# A minibinder against a periplasmic heavy metal sensor from Mesonia

The target was a periplasmic heavy metal sensor from Mesonia, or possibly one domain of it.

Target sequence: MKSIISLLLIGFLTINIQAQEVLASEVTPQIEQQVENEVKILKNKLALTGKQESLIRLKLKNFGVKEQEIIKSSLQPEEKKKAVMALKQNEVLEMRNILTDAQYNQYVSMMLEKK

The site was mostly helical, with exposed nonpolar side chains set among lysines and glutamines. The binder, a 65-residue helical minibinder, met it mainly through helices 2 and 3.

Starting binder sequence: DDELIERLYEFAISLLEEAGGGLSEESEEAFDEAFDVLLERAERDDPQARYYISRIYLIEFLLSA

Backbone model:
């Protein structure tokens, strides 16, 4: 019992995230435009189906909102780095679930090529 | 100013690619400095800096996988 409460306080002030989640639950025009641009590129390059396109759009919007909440939070920089890393890992895993193997390999190549 | 964050981003990415499995102490310090500049700009709603931060973590994960 005591360890669970300490983990919630140490790992992430969930109260701050919930408050920022309410404020950032609305997709900003900036997030919307960035998501639309990314979805258009992915649709073209990966030949997404309508179902895949809709799922990916929803996922990217949710990621964008959560990332903004982390960046704007009162967390220390090291905690922001860890939280955004975990979000990105989850995003990639969800892309793998939505895409076929061939599409996923192309997705990875595209992401690494722009570096 | 936009050129600066682009160069910092490219520098940070080059460090990740060279590291393979981990950054040296010198590379880690340089990476942290570049990242902190990008983070400060993203906190001020710079859309390019936010994009670069997202890209850095995506690439770091894909290289480690």
């Amino acid at each position: 019992m005591k360890s669970i409460i300490s983990l919630l306080l140490i790992g992430f002030l969930t109260i701050n995230i919930q408050a920022q989640e309410v404020l950032a639950s609305e997709v900003t025009p900036q997030i919307e435009q960035q998501v639309e641009n990314e979805v258009k590129i992915l649709k073209n390059k990966l030949a997404l189906t309508g179902k895949q396109e809709s799922l990916i759009r929803l996922k990217l919007k949710n990621f964008g909102v959560k990332e903004q909440e982390i960046i704007k939070s009162s967390l220390q920089p090291e905690e922001k780095k860890k939280a955004v890393m975990a979000l990105k890992q989850n995003e990639v895993l969800e892309m793998r679930n939505i895409l076929t193997d061939a599409q996923y390999n192309q997705y990875v190549s595209m992401m690494l090529e722009k570096k | 100013d936009d050129e600066l964050i682009e160069r910092l981003y490219e520098f940070a990415i080059s460090l990740l690619e060279e590291a393979g499995g981990g950054l040296s102490e010198e590379s880690e310090e340089a990476f942290d400095e570049a990242f902190d500049v990008l983070l400060e700009r993203a906190e001020r709603d710079d859309p390019q800096a936010r994009y670069y931060i997202s890209r850095i973590y995506l690439i770091e994960f894909l290289l480690s996988a």

Every structure and binding outcome here was computed, and none came from experiment. Each variant was made from the best design so far, called the parent, and compared with it. All changes were in the binder.

## Helix 3 and the end of helix 2

S54K replaced a helix 3 serine that hydrogen-bonded to target K88. According to the structural model, the change decreased binding. The variant had no reliable pose, but a long, positive side chain beside K88 probably brought repulsion in place of the hydrogen bond.

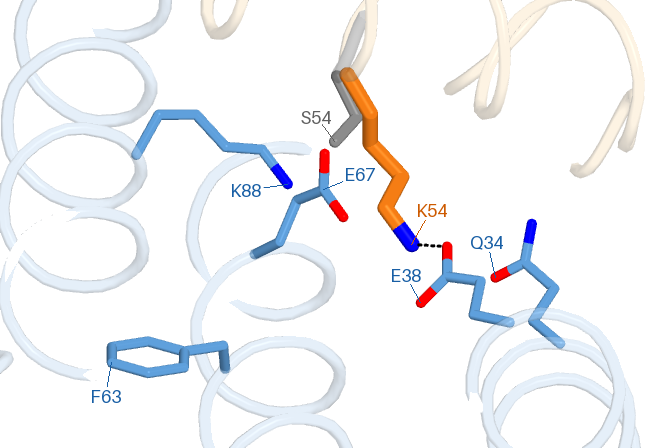
S54K near target E67 and K88, with the old side chain in gray, the new one in orange and target residues in blue. Throughout, dashed lines are the polar contacts of just the one model drawn; a bond that most other predictions lack is treated as absent in the text.

R55M and L62W came together. R55 had hydrogen-bonded to the backbone of target M111, and L62 had rested against target V92, V108, M111 and L112. Adding the pair was expected to make binding weaker, and the binder could not be placed with confidence. Methionine could not supply that hydrogen bond and tryptophan may have been too bulky, but their effects could not be separated.

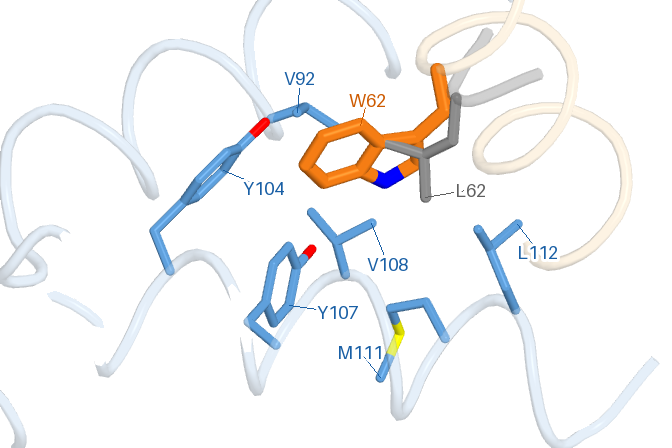
L62W laid onto the parent's pose, near target V92, V108, M111 and L112.

The next variant combined E43G and R50L. E43 had touched target I71, made a backbone hydrogen bond with K72 and formed a salt bridge with K80. R50 had lain against target I31, Q68 and I71 and hydrogen-bonded to the backbone of G64. The interface was plausibly less stable afterward in the prediction, and its geometry was uncertain. Neither change could be blamed individually.

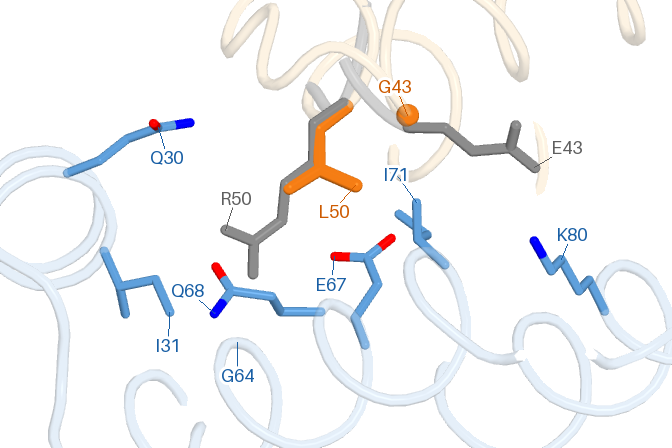
R50L and E43G laid onto the parent's pose, near target Q68, I71 and K80.

E43D shortened that glutamate, the partner of target I71, K72 and K80, while keeping its charge. With it, the modelled binder may well have bound less avidly. No dependable pose emerged to show why, though aspartate has less reach and favors a helix less than glutamate does.

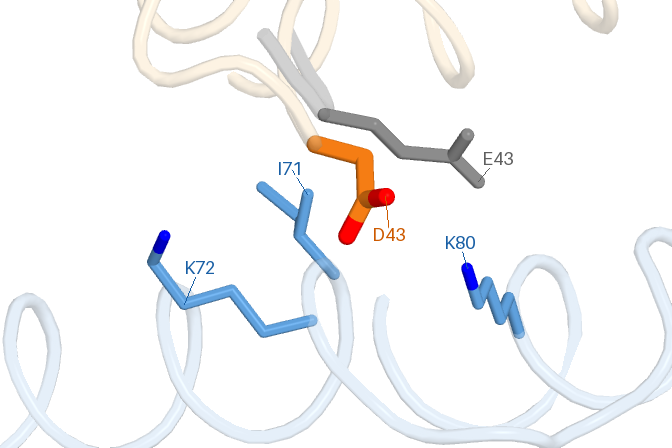
E43D near target I71, K72 and K80.

## Along the nonpolar face

F61W and L63I altered the end of helix 3, where F61 lay on target Q89 and V92, and L63 on target L112. According to the model, the pair decreased binding and left the docking uncertain. A larger ring at 61 might have crowded the target, or the branched isoleucine might have suited the helix less well.

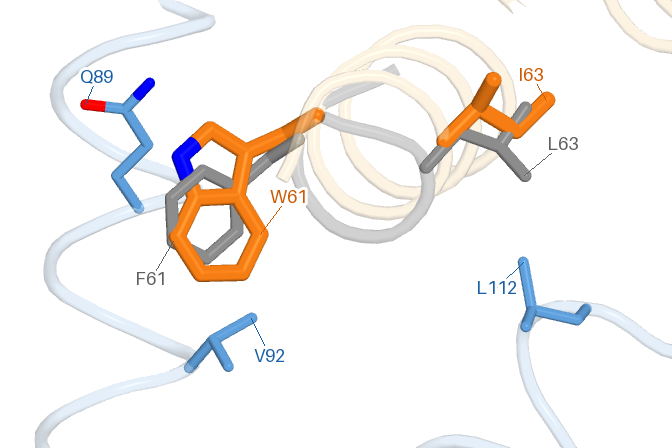
F61W and L63I near target Q89, V92 and L112.

I53S changed a helix 3 residue that only grazed target E67. Adding it was predicted to make binding weaker, with no trustworthy pose. So faint a contact did not explain the result; the isoleucine may have been supporting the binder's own fold.

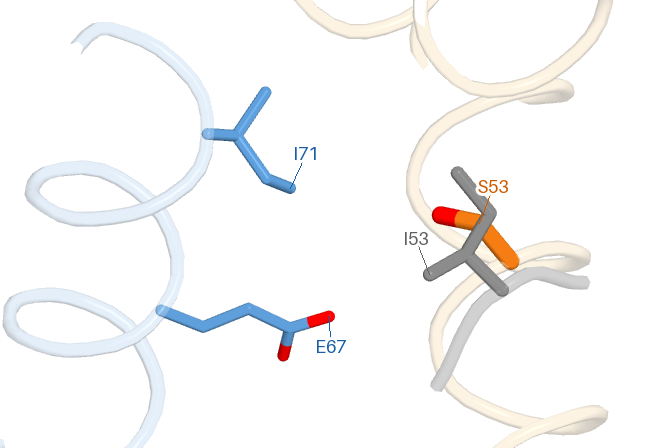
I53S near target E67 and I71.

D32I and L58F were made together. D32, in helix 2, had formed a salt bridge with target K81, and L58 had rested on target M111. The computed interface was plausibly less stable, and the binder's position was unresolved. Either the missing charge or the bulkier ring could have been responsible.

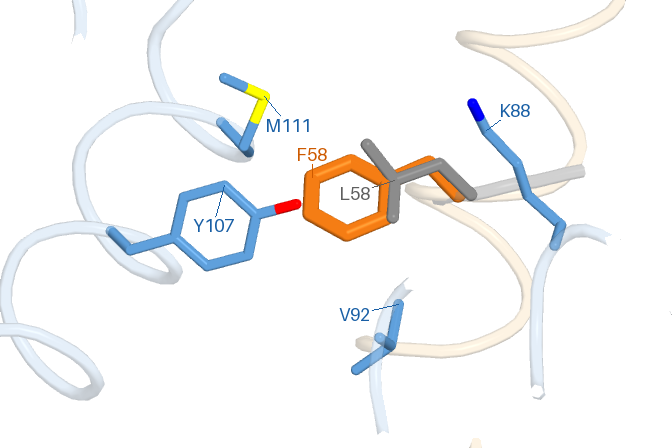
L58F near target K88, V92, Y107 and M111.

E43F put an aromatic ring in place of the glutamate that met target I71, K72 and K80. The prediction was for less avid binding, without a convincing pose. A large nonpolar group may have fitted poorly beside the lysines.

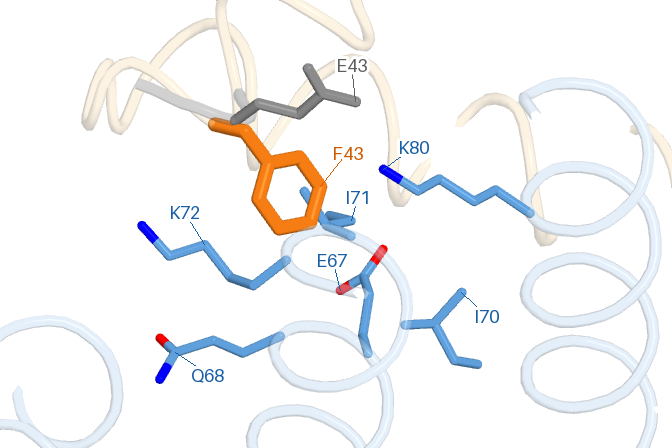
E43F laid onto the parent's pose, near target I71, K72 and K80.

A42S added a hydroxyl to the helix 2 alanine that sat against target I71. According to the structural model, it decreased binding. The complex was too uncertain to inspect, but pressing a polar group onto an isoleucine was a likely cost.

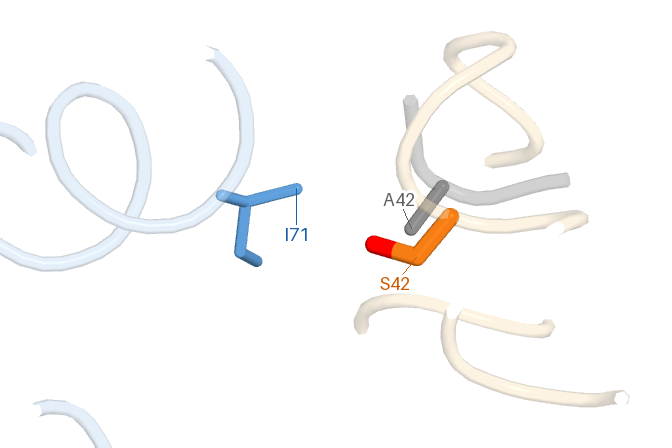
A42S beside target I71.

L62H replaced the leucine nestled among target V92, V108, M111 and L112. Adding it was expected to weaken binding, and no reliable arrangement was found. A flat, polar ring was probably a poor match for this greasy patch.

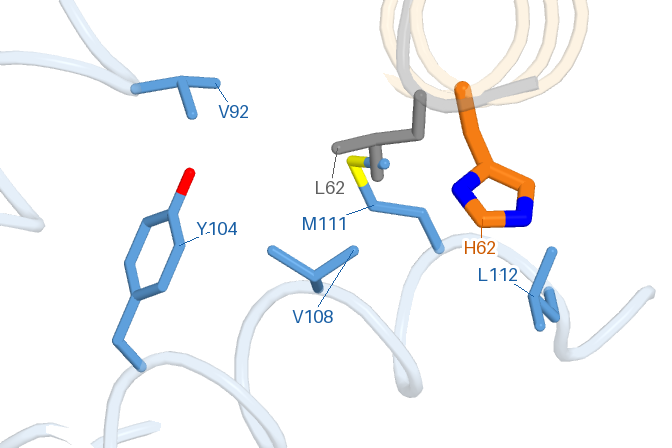
L62H among target V92, V108, M111 and L112.

## The C-terminal end and the edges of the site

F61V reduced the side chain that lay on target Q89 and V92. The predicted interface was much more stable, and the variant became the parent. V61 kept both neighbors and also touched target M85 and K88, while binder R50 gained a hydrogen bond to target Q34. The smaller residue seemed to let helix 3 settle better, consistent with the poor showing of the pair containing F61W.

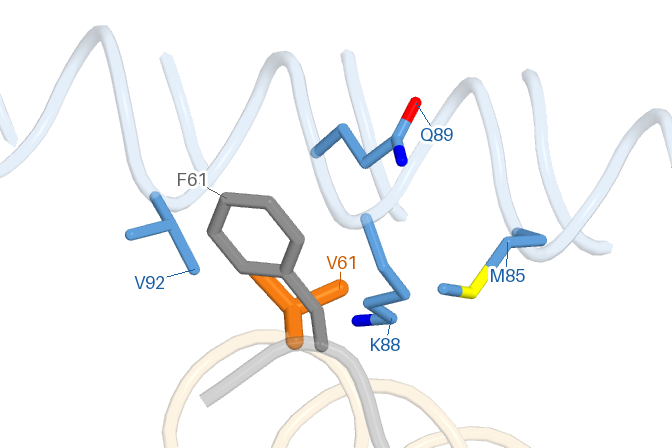
F61V near target M85, K88, Q89 and V92.

E43D was then tried in this parent, where E43 still met target I71, K72 and K80. The modelled binder may well have bound less avidly, so the change was dropped. D43 kept the backbone hydrogen bond with K72 but lost the I71 contact and the K80 salt bridge. Those losses were not necessarily the cause, since aspartate could also have sat awkwardly at the helix end.

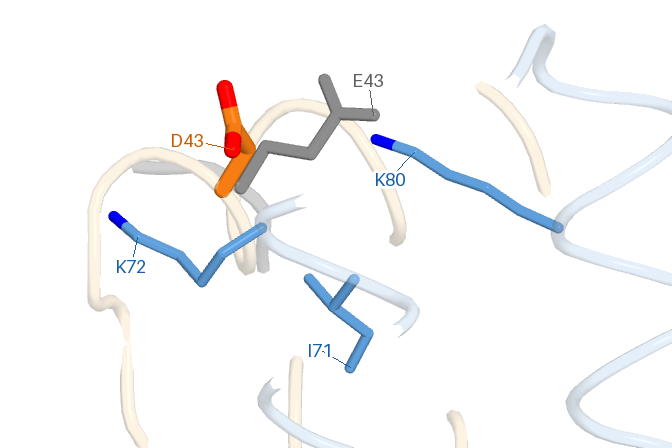
E43D in the V61 parent, near target I71, K72 and K80.

A65Q lengthened the binder's C-terminal residue, which had no steady contact with the target. According to the model, it increased binding, and it was carried forward with F61V. Q65 hydrogen-bonded to target Y104, suggesting that the longer polar side chain anchored a loose end.

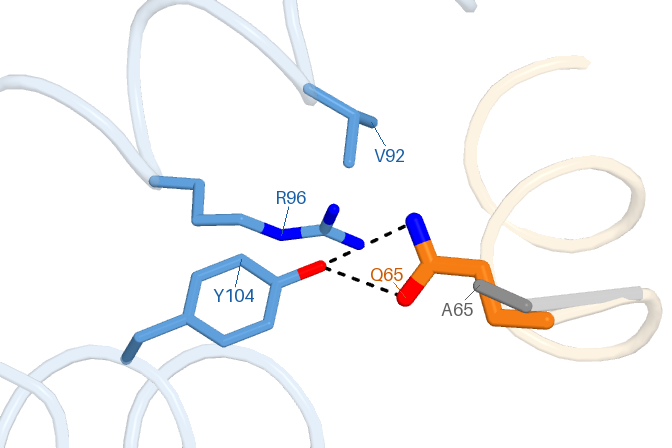
A65Q near target V92, R96 and Y104.

E17R reversed a charge in helix 1, at a residue that just brushed target L112. Adding it was expected to make binding about the same, and it was not kept. R17 hydrogen-bonded to the backbone of L112 and lay against target K114, but binder R55 lost its bond to the backbone of M111. The gain and loss may have cancelled.

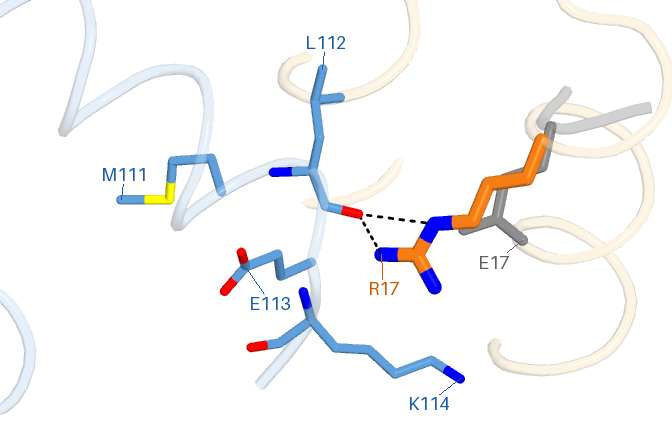
E17R near target M111, L112 and K114.

## The surface around target I71 and K81

A42H enlarged the alanine facing target I71. The computed interface was much less stable. H42 still touched I71, but neighboring binder E43 lost its backbone hydrogen bond with target K72. The ring probably pushed the helix end away; together with A42S, this suggested a position suited to a small nonpolar residue.

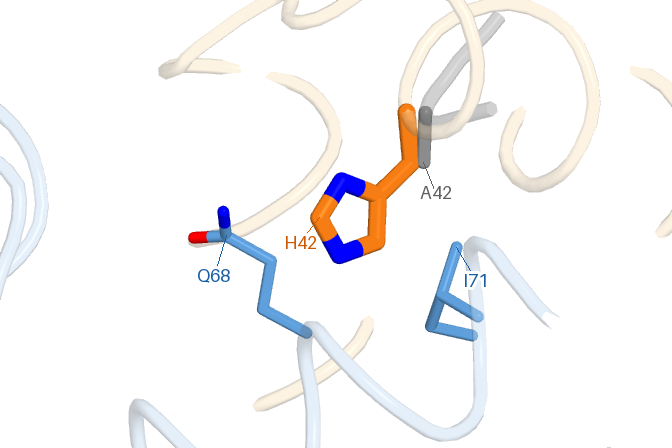
A42H near target Q68 and I71.

R50F replaced an arginine that by now touched target I31 and I71, hydrogen-bonded to Q34 and formed a salt bridge with E67. With it, the modelled binder may well have bound just as before, and the parent was retained. F50 lay against target E67, Q68 and I71, binder I53 reached I71, and binder S54 gained a backbone hydrogen bond with E67. These contacts apparently made up for the arginine's polar ones.

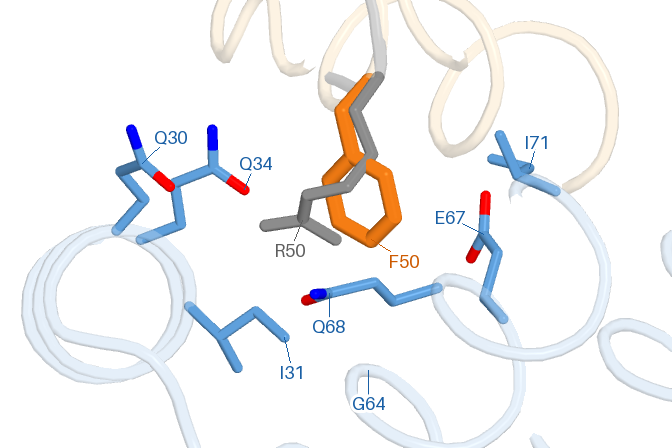
R50F near target Q34, E67, Q68 and I71.

E43K and L62K introduced two lysines, one for the glutamate at target I71, K72 and K80, the other for the leucine at target V92, V108, M111 and L112. According to the model, binding decreased sharply, and no credible pose remained. K43 would have faced like charges and K62 a nonpolar patch, so either or both could have been at fault.

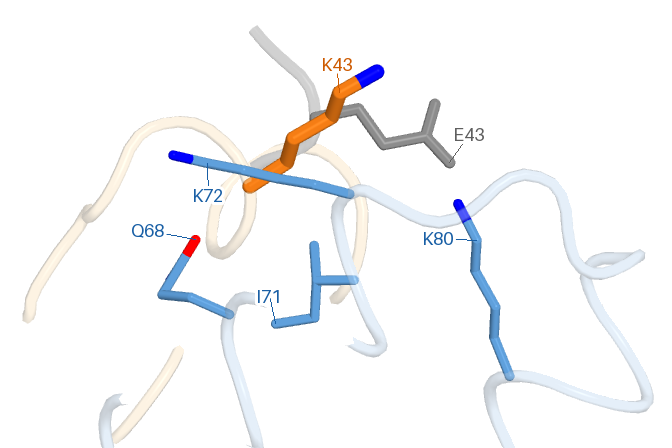
E43K near target I71, K72 and K80.

F35V was paired with R50F. F35, in helix 2, had rested on target K81, and R50 had met target I31, Q34, E67 and I71. Adding both was predicted to make binding much tighter, and the variant became the parent. V35 stayed on K81, and F50 again covered E67, Q68 and I71. Binder D32 gained a backbone hydrogen bond with K81, and binder L39 moved from target I71, P77 and K80 onto K81.

The smaller valine may have let helix 2 reseat around that lysine. Since R50F alone had made little difference, the gain appeared to need F35V, but whether F35V would have sufficed was not tested.

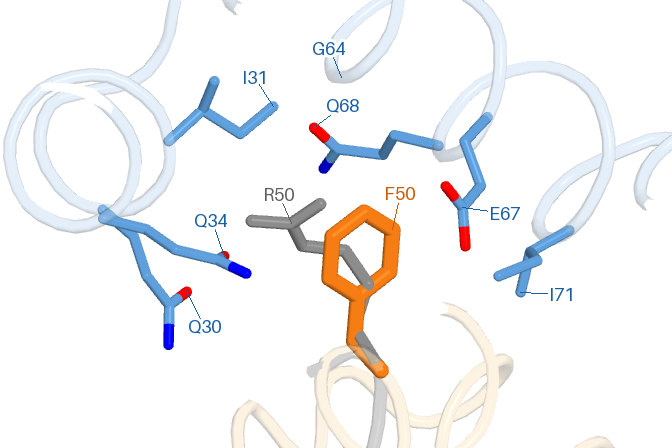
R50F in the paired variant, near target E67, Q68 and I71.

E43G removed the side chain that touched target I71 and paired with K80. The predicted interface was about as stable as before, and the change was not adopted. G43 retained only the backbone hydrogen bond with target K72. In this parent, at least, the salt bridge seemed dispensable, so the earlier setbacks at 43 may have reflected unsuitable replacements or a less secure interface.

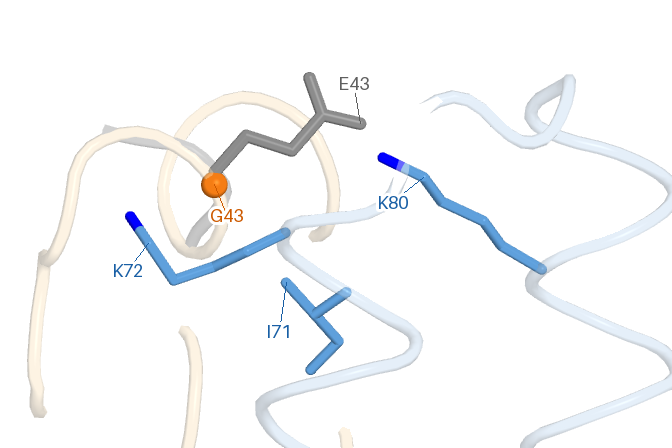
E43G near target I71, K72 and K80.

## What the target wants from a binder

The best design carried F35V, R50F, F61V and A65Q. It was predicted to bind far better than the start, with a confidently modelled interface.

Final binder sequence: DDELIERLYEFAISLLEEAGGGLSEESEEAFDEAVDVLLERAERDDPQAFYYISRIYLIEVLLSQ

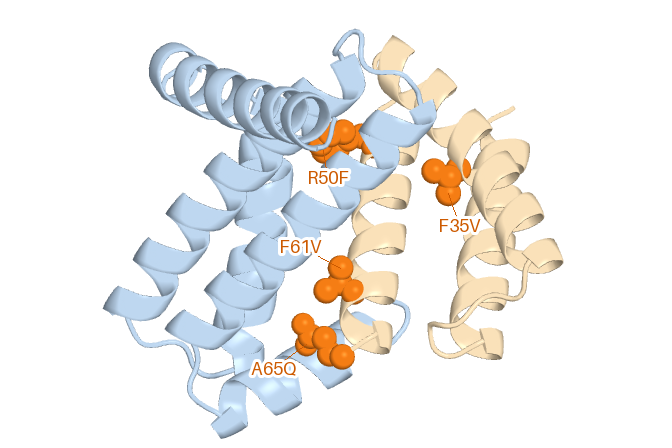
The final complex, with the target in pale blue, the binder in pale orange and side chains that differ from the start as orange spheres.

The predictions favored compact nonpolar residues on helix 3: valine at 61 against target M85, K88, Q89 and V92, and leucine at 62 against V92, M111 and L112. Binder Y57, L58 and L63 extended this surface, though none was varied alone. At its borders, the models favored a small hydrogen-bonding serine at 54 near target K88 and glutamine at 65 reaching target Y104.

On helix 2, the favored design surrounded target K81 with V35 and L39 and offered it salt bridges from D32 and D36. Target I71 was best met by alanine at 42, with F50 alongside when paired with V35. Binder position 43 kept a backbone hydrogen bond with target K72, and glycine served about as well as glutamate there in the best design.

The predictions argued against lysine at 54, serine at 53, serine or histidine at 42, aspartate or phenylalanine at 43, and histidine at 62. Both of the largest predicted gains included a phenylalanine trimmed to valine, suggesting that this surface rewarded close fit more than bulk.